The target is a cupin type-2 domain-containing protein from Bacillota.

Target sequence: METFQLADKMVFSDKSLTKKIIYSDNSILVFVLNFKPGQVLPPHTHPGMVTIVQILQGTAIFTVDGKDTQLTSGQGLICQEKEMLSLQNSGDEDLSLYVTLSPGPENKIFAEEI

Starting antibody Fv, with VH and VL each numbered sequentially: VH: QVQLQQSGAELVRPGTSVKISCKASGYKFTGHAMGWVKQRPGHGLEWIGDILIMFDQANYNEKFKGKATLTADTSSSTAYMQLSSLTSEDSAVYFCATSDGTLRYWGQGTTLTVSS VL: DIQMTQSSSSFSVSLGDRTTITCKASEDISNFLAWFQQKPGNAPRLLISGATTLQTGVPSRFSGSGSGKDYTLSITSLQTEDVATYYCQQSRKLPYTFGGGTKLEIK

In silico complex, binder last:
Amino acid sequence: METFQLADKMVFSDKSLTKKIIYSDNSILVFVLNFKPGQVLPPHTHPGMVTIVQILQGTAIFTVDGKDTQLTSGQGLICQEKEMLSLQNSGDEDLSLYVTLSPGPENKIFAEEI
Amino acid sequence: QVQLQQSGAELVRPGTSVKISCKASGYKFTGHAMGWVKQRPGHGLEWIGDILIMFDQANYNEKFKGKATLTADTSSSTAYMQLSSLTSEDSAVYFCATSDGTLRYWGQGTTLTVSS
Amino acid sequence: DIQMTQSSSSFSVSLGDRTTITCKASEDISNFLAWFQQKPGNAPRLLISGATTLQTGVPSRFSGSGSGKDYTLSITSLQTEDVATYYCQQSRKLPYTFGGGTKLEIK
Repeated sequence: METFQLADKMVFSDKSLTKKIIYSDNSILVFVLNFKPGQVLPPHTHPGMVTIVQILQGTAIFTVDGKDTQLTSGQGLICQEKEMLSLQNSGDEDLSLYVTLSPGPENKIFAEEI
Repeated sequence: QVQLQQSGAELVRPGTSVKISCKASGYKFTGHAMGWVKQRPGHGLEWIGDILIMFDQANYNEKFKGKATLTADTSSSTAYMQLSSLTSEDSAVYFCATSDGTLRYWGQGTTLTVSS
Repeated sequence: DIQMTQSSSSFSVSLGDRTTITCKASEDISNFLAWFQQKPGNAPRLLISGATTLQTGVPSRFSGSGSGKDYTLSITSLQTEDVATYYCQQSRKLPYTFGGGTKLEIK
């Protein structure tokens, strides 16, 4: 059994978003992404993986295949492998996302902290 | 201070390949994508693609698929763009830039001349 | 692909004047719009991101406005160092695209 504290994973930088790993193996990758206001995750896909995102704090504007969706704390989304995902923290508050990818990525650079 | 230092000018023959480097410092290399832009006189700026280092994933402008290959080496904080099957149309200045969709911090540019 | 159109390829303006540069997208880009300044021999410099956000170190005489498809870069009190070519860039959809550029010159 392993335990973790979300507060230890909510770390912010003025220079870039951050990624803090909770758990990683061949079946699953779980991490927290953190965005200061004005920081953005550019468009990308997760080939071979399903992505589940839950908002821990703040408000995210996600763009999925060109369509914007606004989500806040307690809400989440499920992104299929071929869906083009991006997001922007356009608000005034810090944004933290709880992210699950399954199965775990073949390329271990995904599992490295940022 | 964010700095992107690109490799030097290249003079090459048609049909060959070239690899342009972009060494990053002053920020967390994996916290941004690295974008690549082509500029020719009279043609403005063209986005070639980016590599999302955090995801080990490159996105390409369809116009440059098969022409450009984007890679990165996290151990040296260096992004690379290889251009293959060079023609005179590939003669241009090429820039790398940090990207979160917006191309924020730019390298100095690398001039490529393809001459028969 | 989203086309970005800058309707004027060049302007001649007087020092101290106010000028505007426009950029029109072929579809709604939801403020995913940046403005760049480029002087000959140099890389582009980011001035404005998110349509309106002035970047650190950029003089306050620069401002951005607009929404939807129509965006404007405004320069008040033009200075000699503002002579350059200005580009817009959308980041709403891949491939990212640039406008054709607008060159400012001093009368």

All structures here are models, so every effect on binding is a prediction rather than a measurement.

## Mutant 1: VL S30→D and L94→F

VL S30, in CDR-L1, had no steady target contact, while L94, in CDR-L3, rested against target P43. With aspartate and phenylalanine in their places, computed binding went down. F94 covered both target P42 and P43, and D30 only grazed target I61. These contacts don't explain the loss. The starting Fv remained the working design.

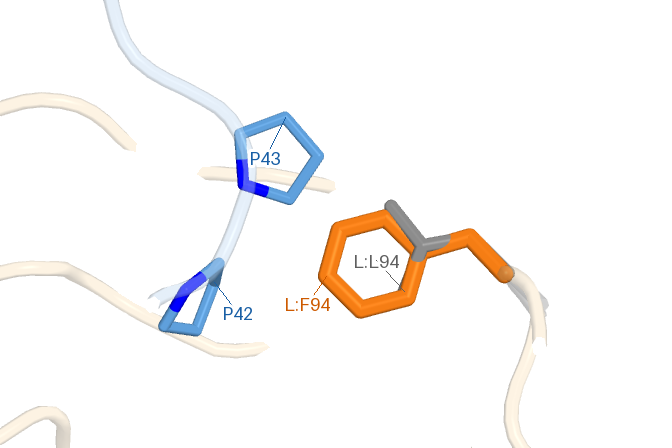
VL L94→F beside target P42 and P43, with the old binder laid onto the new pose, the old side chain gray, the new one orange and target residues blue. Here and below, any dashes link polar atoms that lie close in one sampled model; the text counts only contacts that most of the models share.

## Mutant 2: VH H32→F and VL K93→R

VH H32, in CDR-H1, touched target S16 and hydrogen-bonded to the backbone of K15. VL K93 had no lasting partner. The mutant was predicted to bind more tightly and became the working design. F32 gave up the hydrogen bond but lay against both target residues, while R93 bonded to the backbone of target G66. Either the nonpolar ring or arginine's longer reach could have helped.

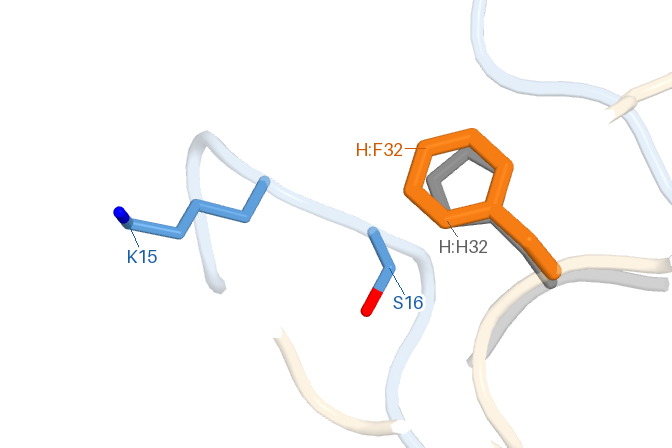
VH H32→F with target K15 and S16.

## Mutant 3: VH F55→Y and VL R92→S

VH F55, in CDR-H2, nestled among target L41, H44 and F110, and VL R92 formed a salt bridge with target D68. Computed binding fell, and both mutations were dropped. Y55 kept the ring's contacts, reached target H46 and hydrogen-bonded to H44, but S92 lost hold of the target. Removing the charge pair plausibly cost more than the hydroxyl could repay.

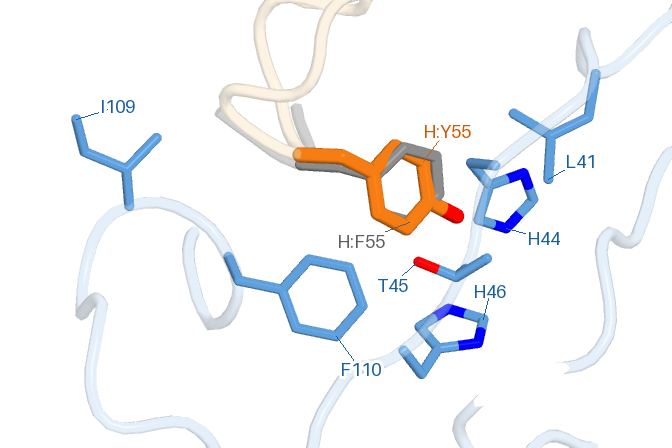
VH F55→Y among target L41, H44, H46 and F110.

## Mutant 4: VH M54→F and F55→Y

VH M54 touched target L17, L41 and I114, next to the site held by F55. This pair was predicted to bind more weakly. The pose shifted: F54 moved to target K19, I109 and F110, while Y55 left L41 and hydrogen-bonded to H44 and H46. New contacts appeared elsewhere too, including a salt bridge from VH K28 to target E112. Adjacent rigid rings may have fitted less well than a ring beside a flexible methionine.

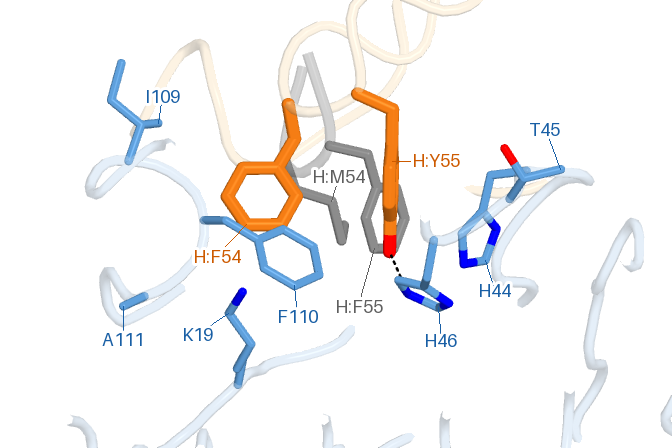
VH M54→F and F55→Y near target K19, H44, H46, I109 and F110.

## Mutant 5: VH L52→I and Q57→N

In CDR-H2, L52 leaned on target P42 and H44, and Q57 hydrogen-bonded to target T45, including its backbone. Computed binding went up, and both mutations joined the working design. I52 kept the same partners. N57 preserved the bonds to T45 and also touched H44, while VH F55 gained contact with target F31 and H46. The shorter amide may have let the loop sit closer, though isoleucine's branching could also have contributed.

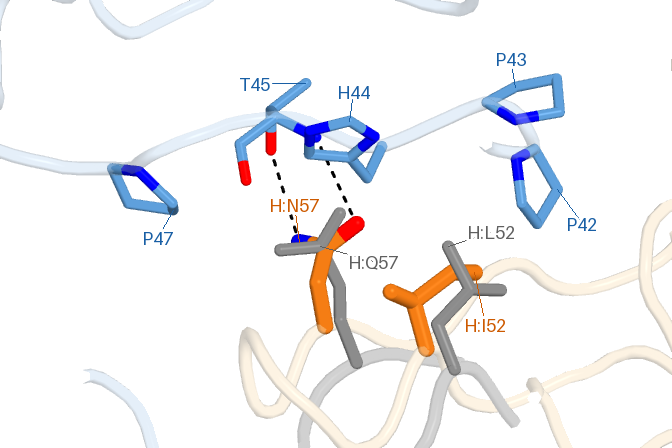
VH L52→I and Q57→N along target P42, H44 and T45.

## Mutant 6: VH F55→L and VL L94→P

VH F55 now sat among target F31, L41, H44, H46 and F110, and VL L94 still met target P43. The mutant was predicted to bind far more weakly, and the model could not place it reliably. Leucine lacks a flat face for those aromatic neighbors, and proline restricts the backbone, so either could have been responsible.

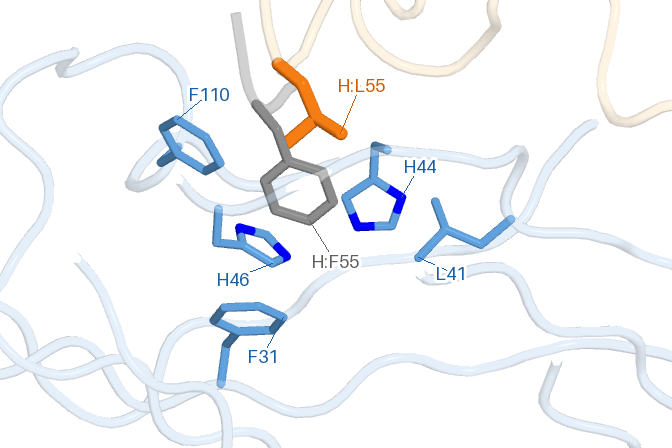
VH F55→L with target F31, L41, H44, H46 and F110.

## Mutant 7: VH F55→L and VL Y96→K

The same VH mutation was paired with one at VL Y96, which only brushed target P42 and P43. Computed binding dropped sharply, again without a dependable pose. The shared loss of F55 made it a suspect, although a lysine charge close to the target's prolines might also have been costly.

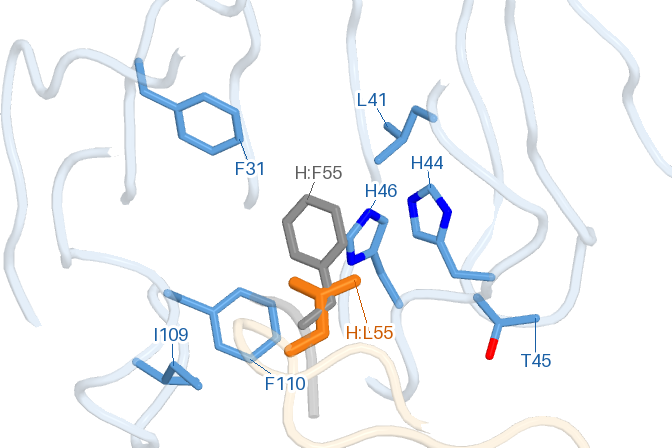
VH F55→L near target F31, L41, H44, H46 and F110, with the mutant laid onto the earlier design's pose.

## Mutant 8: VH G31→D and VL F32→W

VH G31 skimmed target S16, L17 and I114, while VL F32, in CDR-L1, lay against target Q88. Much weaker binding was predicted, and the mutant's position was uncertain. Aspartate may have crowded a spot that suited glycine, or tryptophan may have been too large beside Q88.

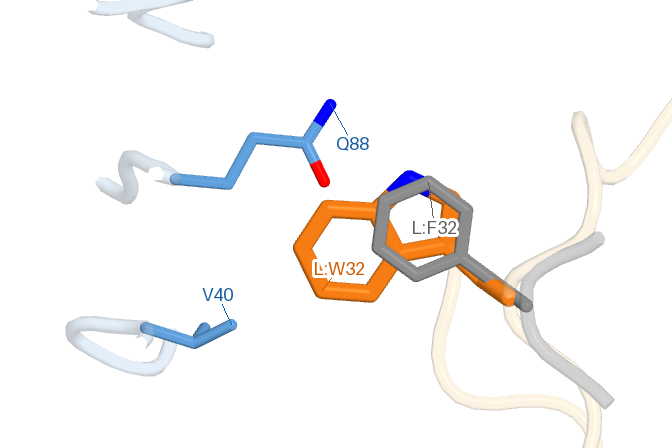
VL F32→W beside target V40 and Q88.

## Mutant 9: VH N57→G and N59→P

VH N57 held target H44 and T45, and N59 hydrogen-bonded to the backbone of target P43. Computed binding went down steeply, with no trustworthy pose to inspect. Neither glycine nor proline has a side chain that can hydrogen-bond, so the likely cost was the polar grip on this target loop.

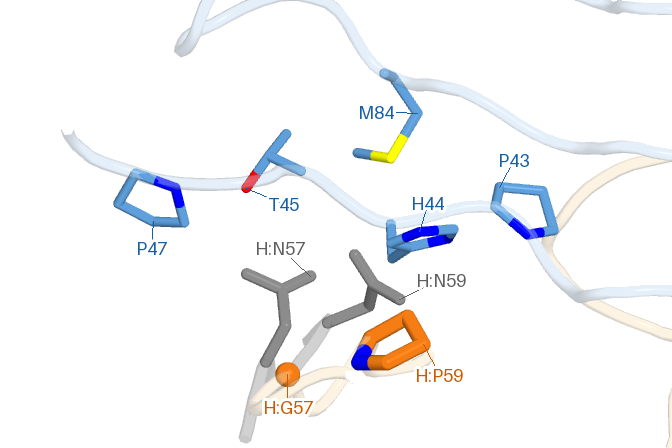
VH N57→G and N59→P by target P43, H44 and T45.

## Mutant 10: VH F32→W and N57→K

VH F32 rested on target S16, and N57 was bonded to target T45. This mutant was predicted to bind much more weakly and could not be positioned with confidence. Both replacements were larger, and lysine cannot accept hydrogen bonds as an amide does, so either site may have lost its fit.

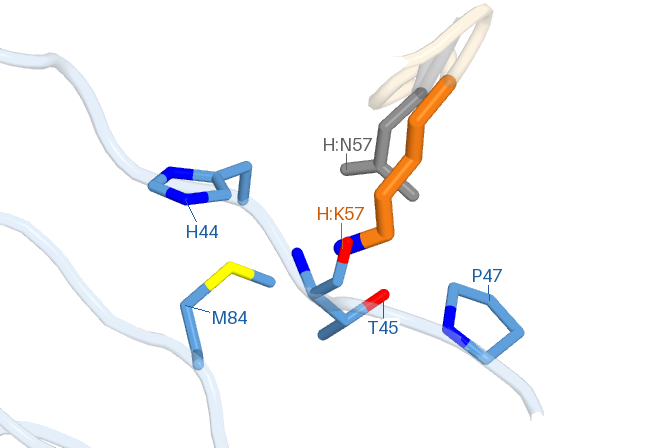
VH N57→K near target H44 and T45, with the mutant laid onto the earlier design's pose.

## Mutant 11: VH G31→S and F55→Y

These mutations added small polar groups to VH G31, near target S16, L17 and I114, and to F55 in its aromatic cluster. Computed binding fell a long way. S31 no longer grazed L17, and Y55 lost target F31 while making no hydrogen bond. An unpaired hydroxyl or a crowded glycine site might have hurt, but the modest contact changes hardly explain so large a drop.

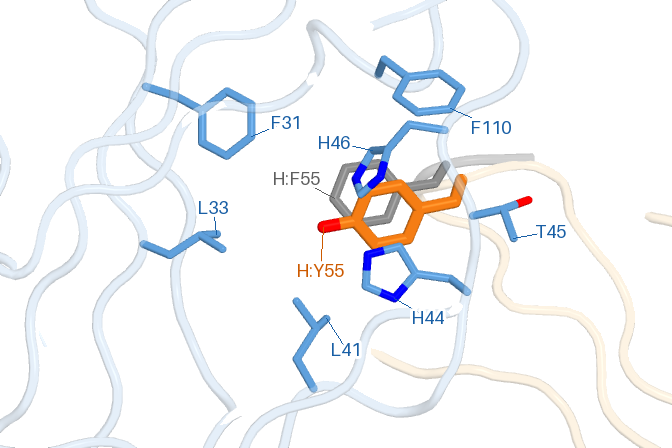
VH F55→Y among target F31, L41, H44, H46 and F110.

## Mutant 12: VH F55→L and D100→F

Here the leucine replacing VH F55 came with a mutation at D100, a CDR-H3 residue in faint contact with target V40 and P42. The prediction was far weaker binding. F100 spread across target L17, V40, L41 and P42, but L55 retained only H44 and F110, and VH D56 lost its hydrogen bond to target N107. The new hydrophobic patch apparently could not make up for the underfilled aromatic site.

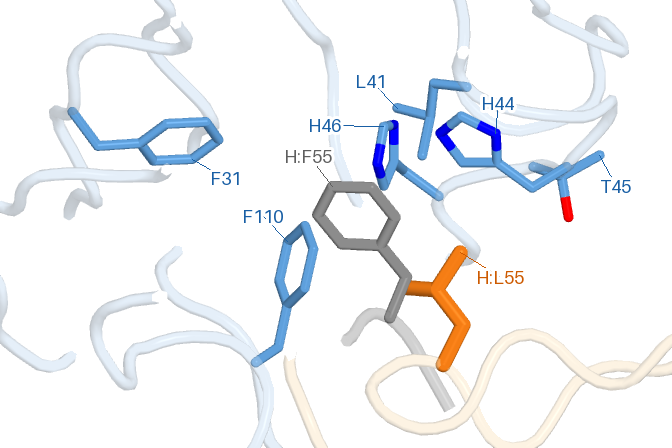
VH F55→L with target F31, L41, H44, H46 and F110.

## Mutant 13: VH F32→Y and VL L94→R

VH F32 met target S16, and VL L94 met target P43. Computed binding went down heavily, leaving the pose unresolved. Both mutations added polarity to nonpolar contacts. Arginine seemed a poor partner for proline, though the tyrosine could not be cleared of blame.

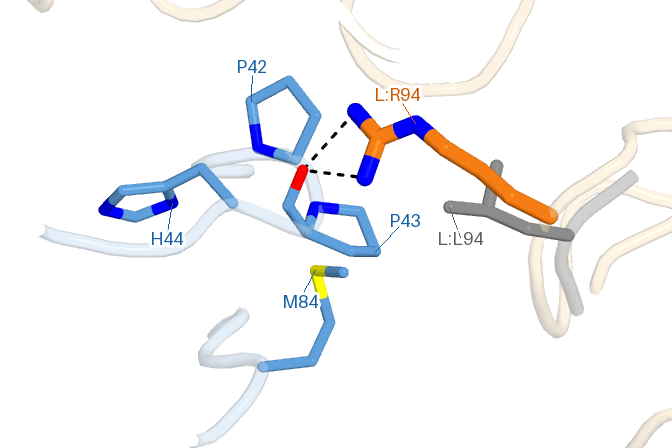
VL L94→R near target P42, P43 and M84.

## Mutant 14: VH T30→L and VL F32→H

VH T30, in CDR-H1, touched target I109 and I114, and VL F32 lay against target Q88. The mutant was predicted to bind more tightly, so both mutations were carried forward. L30 kept both isoleucines and reached target E112, while H32 hydrogen-bonded to Q88. Each plausibly suited its surroundings better, with leucine facing hydrophobic side chains and histidine facing an amide, but their effects were not separated.

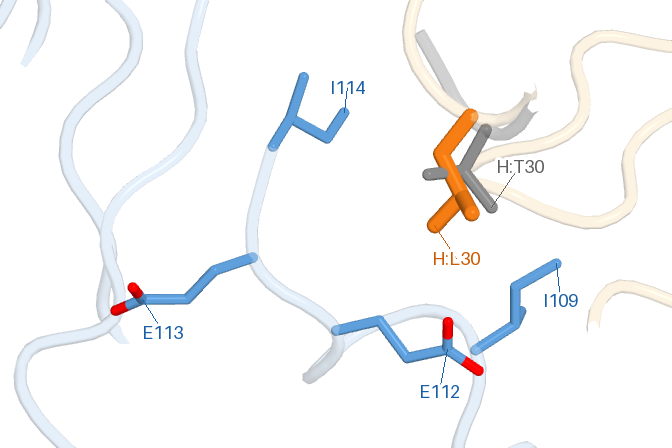
VH T30→L against target I109, E112 and I114.

## Mutant 15: VH G31→L and F32→L

VH G31 lay lightly against target S16, L17 and I114, with F32 next door on S16. With leucine at both positions, computed binding plunged and no reliable pose emerged. As with aspartate and serine, position 31 may have had no room for a side chain, although losing the neighboring ring could also have mattered.

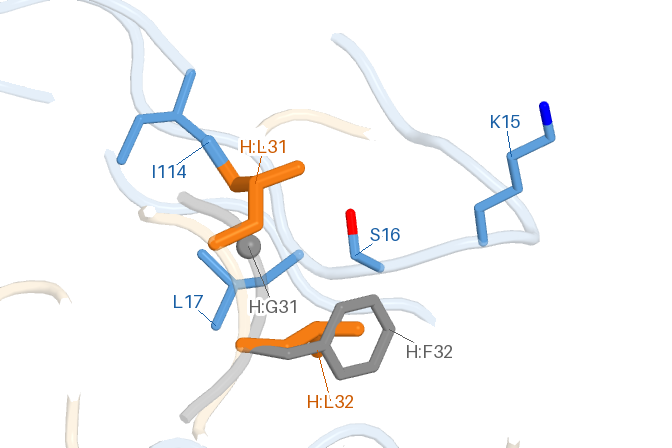
VH G31→L and F32→L near target K15, S16, L17 and I114.

## Mutant 16: VH G101→A and VL R93→Y

VH G101, in CDR-H3, just reached target P42, and VL R93 by now only grazed target G66. Computed binding stayed about the same, and the working design was kept. A101 remained in marginal contact with P42 and Y93 had no steady partner, suggesting that both positions contributed little.

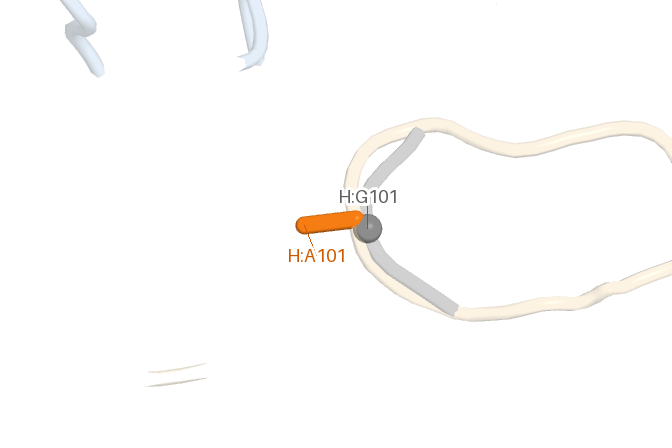
VH G101→A, with no target residue close enough to be drawn.

## What this target wants

The best design was mutant 14, predicted to bind far more tightly than the starting Fv, with a confidently modeled interface. It carried VH T30→L, H32→F, L52→I and Q57→N, plus VL F32→H and K93→R.

Final sequence: VH: QVQLQQSGAELVRPGTSVKISCKASGYKFLGFAMGWVKQRPGHGLEWIGDIIIMFDNANYNEKFKGKATLTADTSSSTAYMQLSSLTSEDSAVYFCATSDGTLRYWGQGTTLTVSS VL: DIQMTQSSSSFSVSLGDRTTITCKASEDISNHLAWFQQKPGNAPRLLISGATTLQTGVPSRFSGSGSGKDYTLSITSLQTEDVATYYCQQSRRLPYTFGGGTKLEIK

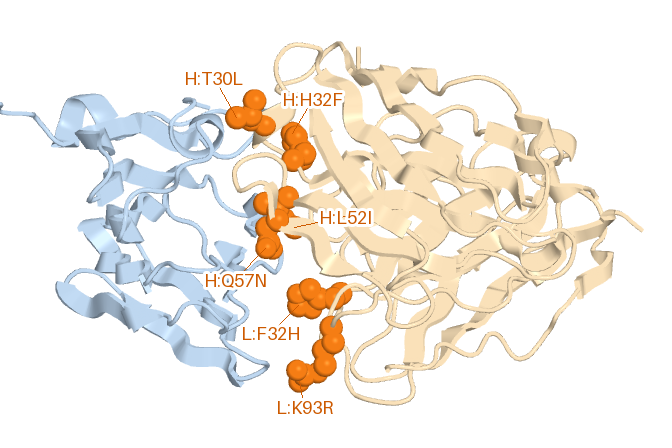
The final complex, with the target pale blue, the binder pale orange and side chains that differ from the start as orange spheres.

Because mutations came in pairs, single-position preferences remain inferences. The predictions favor an interface centered on CDR-H2, with phenylalanine at VH 55 among target F31, L41, H44, H46 and F110. Around it, they favor aliphatic or flexible hydrophobic side chains at VH 52 and 54, and short polar ones, D56, N57 and N59, bonding to target N107, T45 and P43.

In CDR-H1, they favor leucine at 30 against target I109 and I114, glycine at 31, and phenylalanine at 32 against target S16. From VL, they favor H32 bonding to target Q88, R92 pairing with D68, and L94 against P43 and M84.

The predictions argue against tyrosine or leucine at VH 55, side chains at VH 31, losing the amides at VH 57 and 59, and removing the VL R92 salt bridge. Extra contacts alone were a poor guide, since several mutants gained them while computed binding went down.